User: The target is an HTH merR-type domain-containing protein.

Target sequence: MEVIENAEYVTIGELVRLTGVRYSTLKFYTEEDMLHFEQAEENLTRRYKRAETLERILLIKKLKENGLSIPQIKEEIE

Starting antibody Fv, with heavy (HC) and light (LC) chains each numbered sequentially: VH: QVQLVQSGAEVKKPGASVKVSCKASGYTFLEFFIEWVRQAPRQGLEWMGEINPAKSTTRLNQKFKDRVTMTRDTSTSTVYMELSSLRSEDTAVYYCAREGLDSELAYWGQGTLVTVSS VL: DIVMTQTPLSLSVTPGQPASISCRSSQSLLNDFGYNSLYWYLHKPGQPPQLLIYEASNRASGVPDRFSGSGSGTDFTLKISRVEAEDVGVYYCMQGREEPYTFGGGTKVEIK

Modelled complex:
Amino acid sequence: MEVIENAEYVTIGELVRLTGVRYSTLKFYTEEDMLHFEQAEENLTRRYKRAETLERILLIKKLKENGLSIPQIKEEIE
Amino acid sequence: QVQLVQSGAEVKKPGASVKVSCKASGYTFLEFFIEWVRQAPRQGLEWMGEINPAKSTTRLNQKFKDRVTMTRDTSTSTVYMELSSLRSEDTAVYYCAREGLDSELAYWGQGTLVTVSS
Amino acid sequence: DIVMTQTPLSLSVTPGQPASISCRSSQSLLNDFGYNSLYWYLHKPGQPPQLLIYEASNRASGVPDRFSGSGSGTDFTLKISRVEAEDVGVYYCMQGREEPYTFGGGTKVEIK
């Protein structure tokens, strides 16, 4: 936990630990271009900027709580 | 490889409690939810709930909410499901399962038979 | 709770012949993202359930291509193009659309 709290980049599994959001949900957000990642090559581990991604996840959760659909959320966070 | 190894069979009296363990290996324990499903002899499969090992938070099927406690031990990569106030209809095989990358209930433990008899 | 209804309750199939299993849900399983939260499992006696199909139509890793899933909304089908001896067991559909996750009653597949 301490190591990933200080890291500039985290993996999707580390995002589960930080946010408590289910792995498959985070993967879905990634595949829908709602979370941004960096990847050296196609088959290598996706890396997420820790601070930006946490803020983005909190925003997505807030918008869902306010009743927005996923298409509406995607337009809002672009 | 992902493995979930459960504790052995148990025989209990009505009114007692049972605690089934599920030891995970082959992956990073805190990165995936673990779920519990049971099957009574002449019934189908029944989802009991899930635990997020990272936060120790749970979501439980309301049918069991007052009788089920799910916990975990991060030092041994083990989750536990405890069912209290046992009744004969709780006789079943209890499974732990981990979600997959794109799916629910992708990797299953071997099952633990719990028999409740007077 | 979402009620899942499977038909038939049992099938007796000549080896090499096709099998088809129907699963219907009391509510749509299509989520806000356009995917159906419908899963198929095979439960052989003495083994844990095995995931066959996720999201209605995607085969899980290691599952032979003779298994296919189809359907959307409330009506779903699992097909086995050519049943083999190793396919014997009880098949279950499951919805993951809303908690509690619920299973169909099962379809027993046997070789005659």

All structures and binding outcomes here come from computation, not measurement.

What does HC E31I do?

Expert: It is predicted to weaken binding, so the starting design remains the parent. A CDR-H1 acid becomes a branched hydrophobic residue, but neither design is placed reliably on the target, so contacts cannot explain the result.

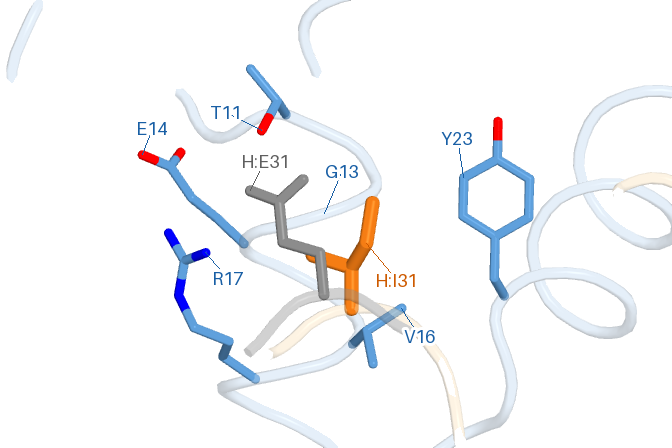
HC E31I near target Gly13 and Arg17, with the old side chain gray, the new one orange and target residues blue. Throughout, dashed lines are the polar contacts of just the one model drawn; only those that persist from model to model count as bonds in the text.

User: What about HC L30T with E31D?

Expert: Predicted binding is reduced, and the pair is dropped. Leu30 becomes smaller and polar, while position 31 keeps its charge on a shorter side chain. The pose is still too uncertain to suggest a reason.

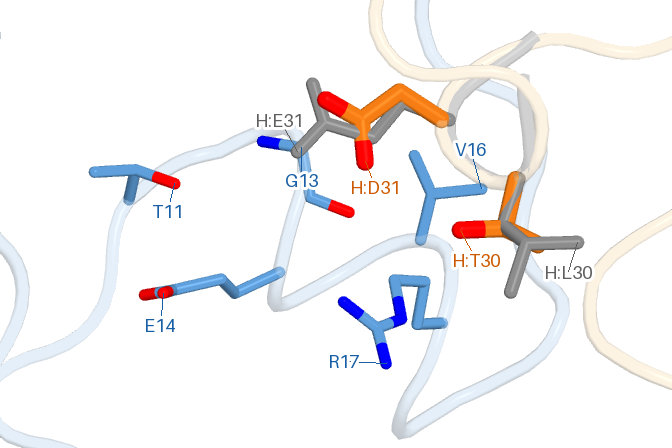
HC L30T and E31D near target Gly13, Glu14 and Arg17.

User: And HC D102A with LC Y35R?

Expert: This mutant is favored by the calculation and becomes the parent. A credible pose emerges, in which LC Arg35 of CDR-L1 rests against target Phe28 and forms salt bridges with target Glu31 and Glu32. HC Ala102 in CDR-H3 only grazes target Ser24. Arginine plausibly suits that acidic stretch of helix better than tyrosine, though removing the HC aspartate may also matter.

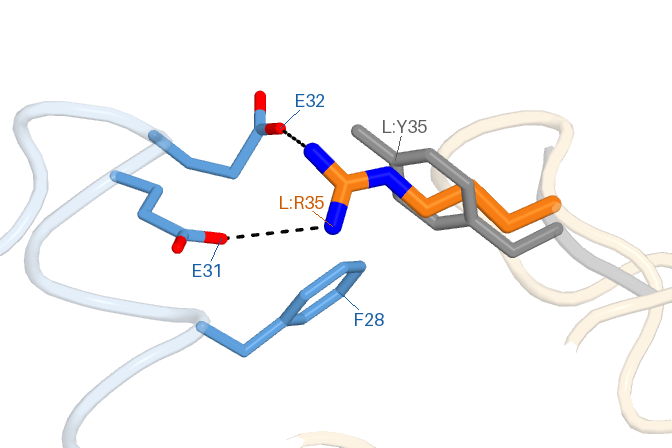
LC Y35R beside target Phe28, Glu31 and Glu32.

User: How does HC E31L with LC D32Q fare?

Expert: Predicted binding is sharply reduced, so the parent stays. Its HC Glu31 lies against target Gly13 and its LC Asp32 against target Ile70, whereas the mutant cannot be placed with confidence. Both changes remove a negative charge, but neither acid has a salt bridge to lose, so the cause is unclear.

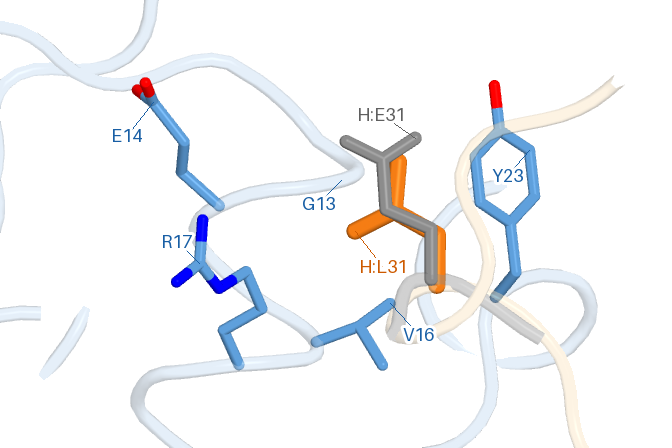
HC E31L overlaid on the parent's pose, near target Gly13 and Arg17.

User: What happens with HC A54W and G100N?

Expert: They are strongly disfavored by the calculation and are not kept. In the parent, HC Ala54 in CDR-H2 meets target Arg17, and HC Gly100 brushes target Ser24. The mutant has no dependable pose. Tryptophan may be too bulky here, or CDR-H3 may need glycine's flexibility.

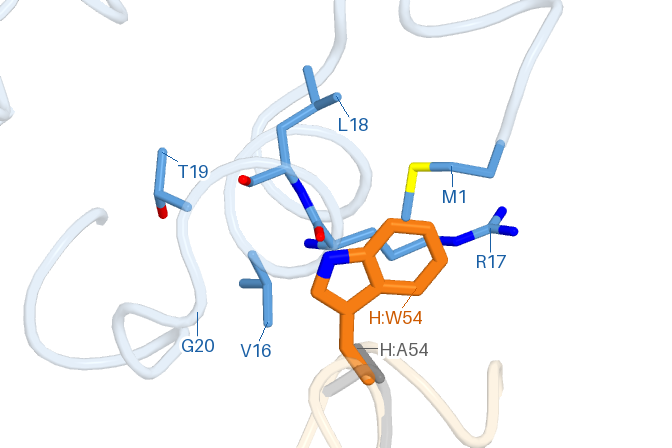
HC A54W overlaid on the parent's pose, near target Arg17, Thr19 and Gly20.

User: What about HC L101E?

Expert: It is predicted to strengthen binding greatly and is carried forward. Leu101 in CDR-H3 lies against target Tyr23 and Lys27. Glutamate keeps both contacts and adds a salt bridge to Lys27. Its methylene groups apparently preserve the packing while its carboxylate gives the lysine a partner that leucine cannot.

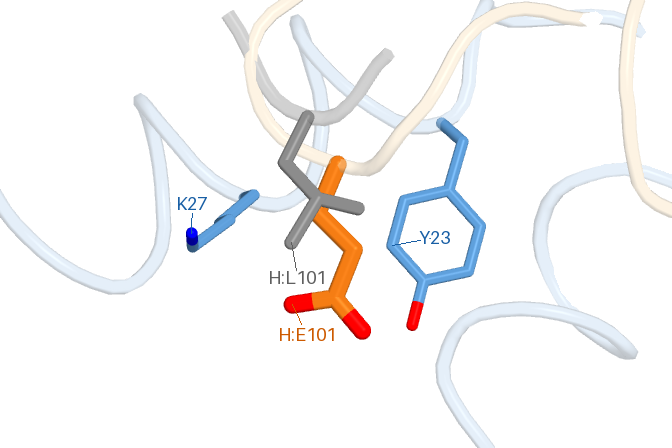
HC L101E beside target Tyr23 and Lys27.

User: And HC R59Q with LC Y101F?

Expert: Predicted binding is essentially unchanged, and the parent is retained. HC Arg59 in CDR-H2 sits near the likewise positive target Arg22, while glutamine makes no lasting contact. LC residue 101 in CDR-L3 skims Arg22 with either ring. Elsewhere, LC Glu99 gains a salt bridge to Arg22, and LC Arg35 loses its bridge to target Glu32. These gains and losses may cancel.

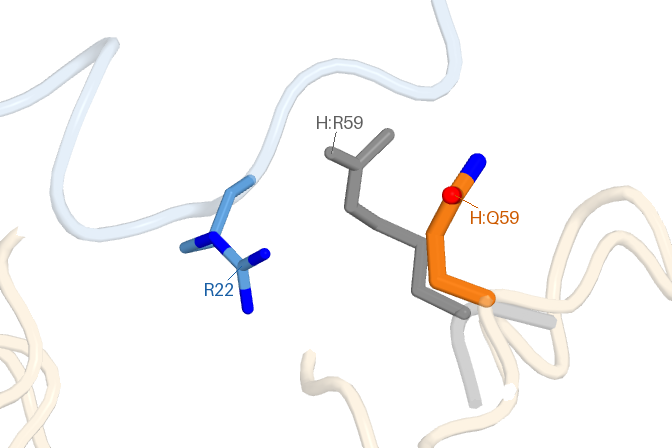
HC R59Q beside target Arg22.

User: What do HC F32T and E101K do together?

Expert: They are predicted to weaken binding greatly and are discarded. HC Phe32 in CDR-H1 leans on target Tyr23, a contact threonine does not maintain. HC Lys101 still touches target Tyr23 and Lys27, but the salt bridge is gone, and HC Asn52 loses its hydrogen bond to the target Gly20 backbone. Both the charge reversal and the missing ring could contribute.

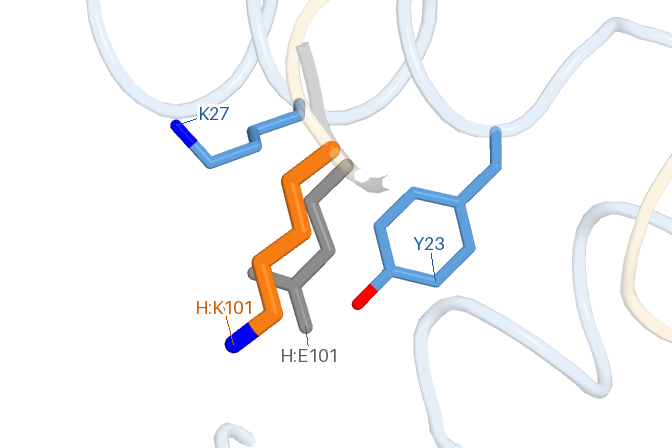
HC E101K beside target Tyr23 and Lys27.

User: How about HC E35V with S103G?

Expert: Predicted binding is improved, making this the new parent. The contacts do not explain why: Val35 in CDR-H1 gives up a salt bridge to target Arg22, and Gly103 in CDR-H3 trades a hydrogen bond to target Ser24 for a glancing touch. Less crowding of acids around Arg22 or an easier loop conformation are only possibilities.

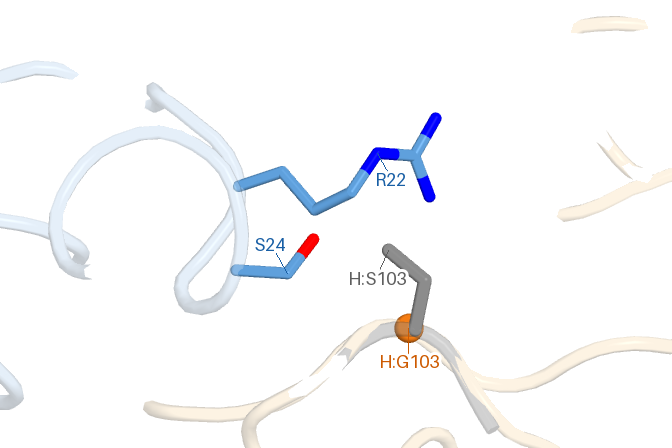
HC S103G near target Arg22 and Ser24.

User: And HC L30D with E101S?

Expert: The pair is disfavored by the calculation, so the parent stands. HC residue 30 contacts target Arg17 either way, and aspartate gains no salt bridge. HC Ser101 still meets target Tyr23 but offers target Lys27 a hydrogen bond in place of a salt bridge. Losing that charge pairing is a likely contributor, though it is not isolated here.

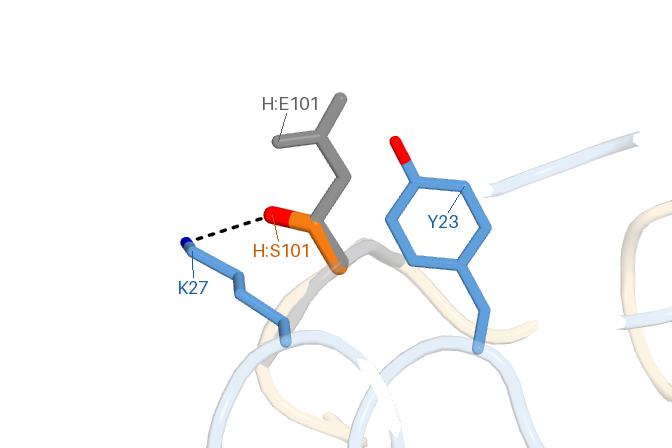
HC E101S beside target Tyr23 and Lys27.

User: What does LC E55L do?

Expert: It leaves predicted binding about the same and is not adopted. Glu55 in CDR-L2 hardly reaches target Phe28, while leucine settles against the ring. That hydrophobic pairing is chemically reasonable but seems to add little.

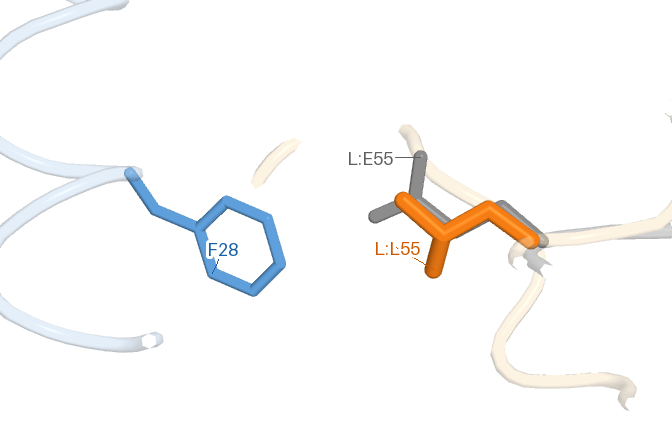
LC E55L beside target Phe28.

User: And LC F33M?

Expert: Predicted binding is roughly unchanged, and phenylalanine stays. In CDR-L1, its ring contacts target Phe28, Tyr29, Glu32 and Ile70, whereas methionine retains only Phe28. A hydrophobic side chain against Phe28 may supply most of what this position needs.

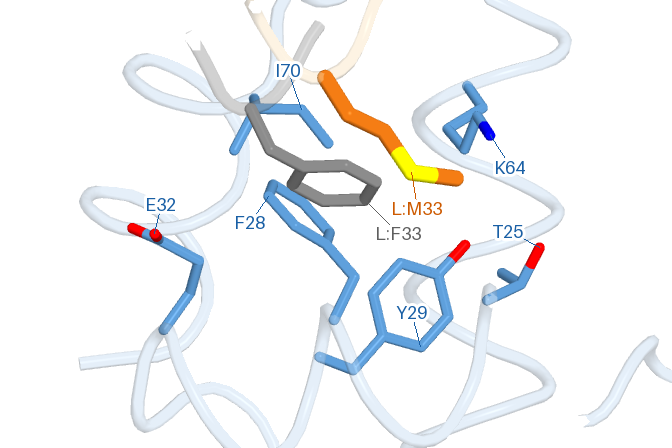
LC F33M near target Phe28, Tyr29, Glu32 and Ile70.

User: What about HC F32W with LC F33D?

Expert: The calculation strongly disfavors this mutant, and it is set aside. The parent's HC Phe32 meets target Tyr23, and its LC Phe33 covers the patch around target Phe28, but the mutant's placement is uncertain. Aspartate probably fits poorly on a largely hydrophobic surface beside target Glu32, and tryptophan may crowd Tyr23.

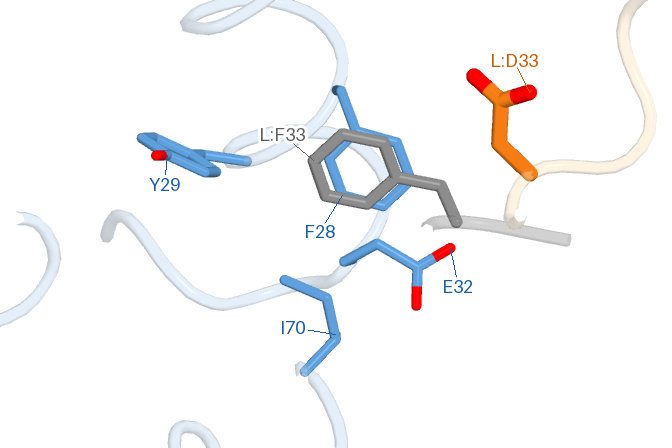
LC F33D near target Phe28, Tyr29, Glu32 and Ile70.

User: How does HC N52I fare?

Expert: Predicted binding is greatly reduced, so asparagine is kept. Asn52 in CDR-H2 hydrogen-bonds to the backbone of Gly20 in a target loop. Isoleucine touches Gly20, but its side chain cannot make that bond. New packing appears between HC Phe33 and target Val21, HC Ala54 and target Arg17, and HC Lys55 and target Thr19. Its failure to compensate suggests that the hydrogen bond matters more.

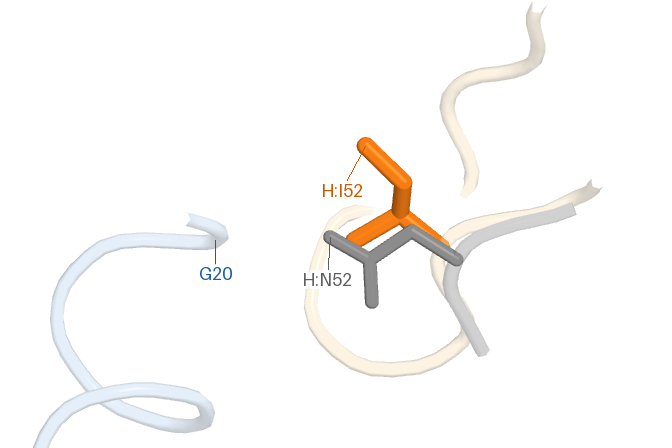
HC N52I beside target Gly20.

User: And HC E31S with F32H?

Expert: Together they are predicted to weaken binding severely, and neither is kept. In the parent, HC Glu31 rests on target Gly13 and Arg17, and HC Phe32 on target Tyr23. No trustworthy pose remains for the mutant. Serine may be too short, or histidine too polar, to preserve that packing.

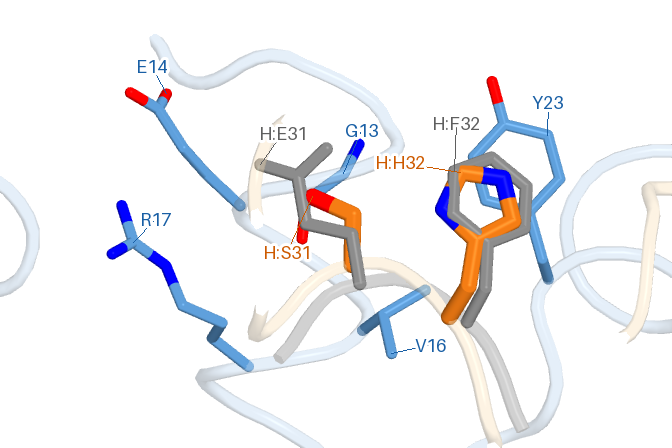
HC E31S and F32H near target Gly13, Arg17 and Tyr23.

User: What does HC E99H do?

Expert: It is heavily disfavored by the calculation, leaving the parent in place. Glu99 in CDR-H3 lies along target Arg22 and forms a salt bridge with it. Histidine holds no consistent contact, the pose shifts, and LC Phe33 loses touch with target Tyr29. The charge pair probably helps anchor the antibody's orientation.

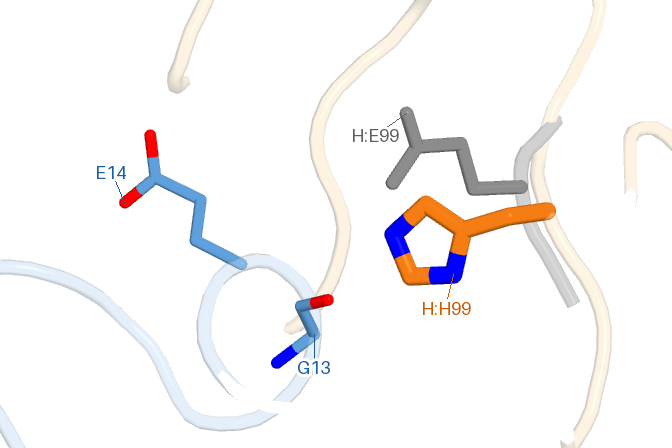
HC E99H with the parent overlaid on the mutant's pose, near target Gly13 and Glu14.

User: Which design is best overall, and what does this target want from a binder?

Expert: The best carries HC E35V, L101E, D102A and S103G, plus LC Y35R. Its predicted binding is greatly improved over the start, and its interface is confidently modelled.

Its sequence is: VH: QVQLVQSGAEVKKPGASVKVSCKASGYTFLEFFIVWVRQAPRQGLEWMGEINPAKSTTRLNQKFKDRVTMTRDTSTSTVYMELSSLRSEDTAVYYCAREGEAGELAYWGQGTLVTVSS VL: DIVMTQTPLSLSVTPGQPASISCRSSQSLLNDFGRNSLYWYLHKPGQPPQLLIYEASNRASGVPDRFSGSGSGTDFTLKISRVEAEDVGVYYCMQGREEPYTFGGGTKVEIK

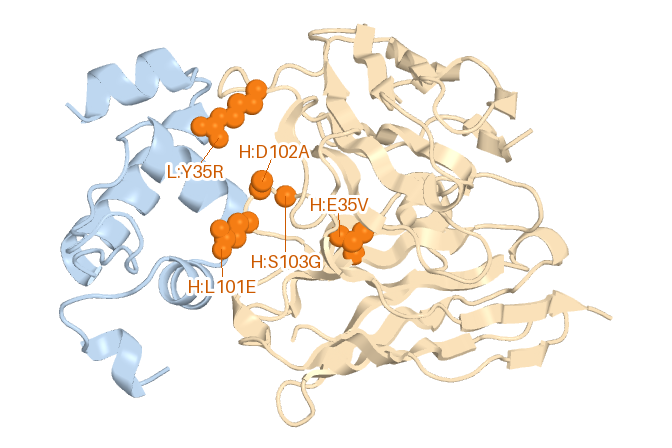
The whole final complex, with the target pale blue, the binder pale orange and side chains that differ from the start as orange spheres.

The predictions favor acids facing the target's basic residues: HC Glu101 at Lys27, and HC Glu99, accompanied by HC Glu50, at Arg22. They also favor a hydrogen-bonding side chain, HC Asn52, at the target Gly20 backbone. Single changes support HC positions 52, 99 and 101 most directly.

Paired changes suggest keeping LC Arg35 by target Glu31, HC Phe32 on target Tyr23, and a hydrophobic LC residue 33 on target Phe28, where methionine also serves. Every mutant replacing HC Glu31 is disfavored. Small residues at HC 54, 100, 102 and 103 appear suitable, though none is tested alone.

The predictions argue against removing the key charge pairs, trading the backbone hydrogen bond for hydrophobic bulk and, less certainly, putting an acid on the Phe28 patch. Extra packing alone does not reliably improve predicted binding, and not every salt bridge is needed, as the loss of HC Glu35 suggests.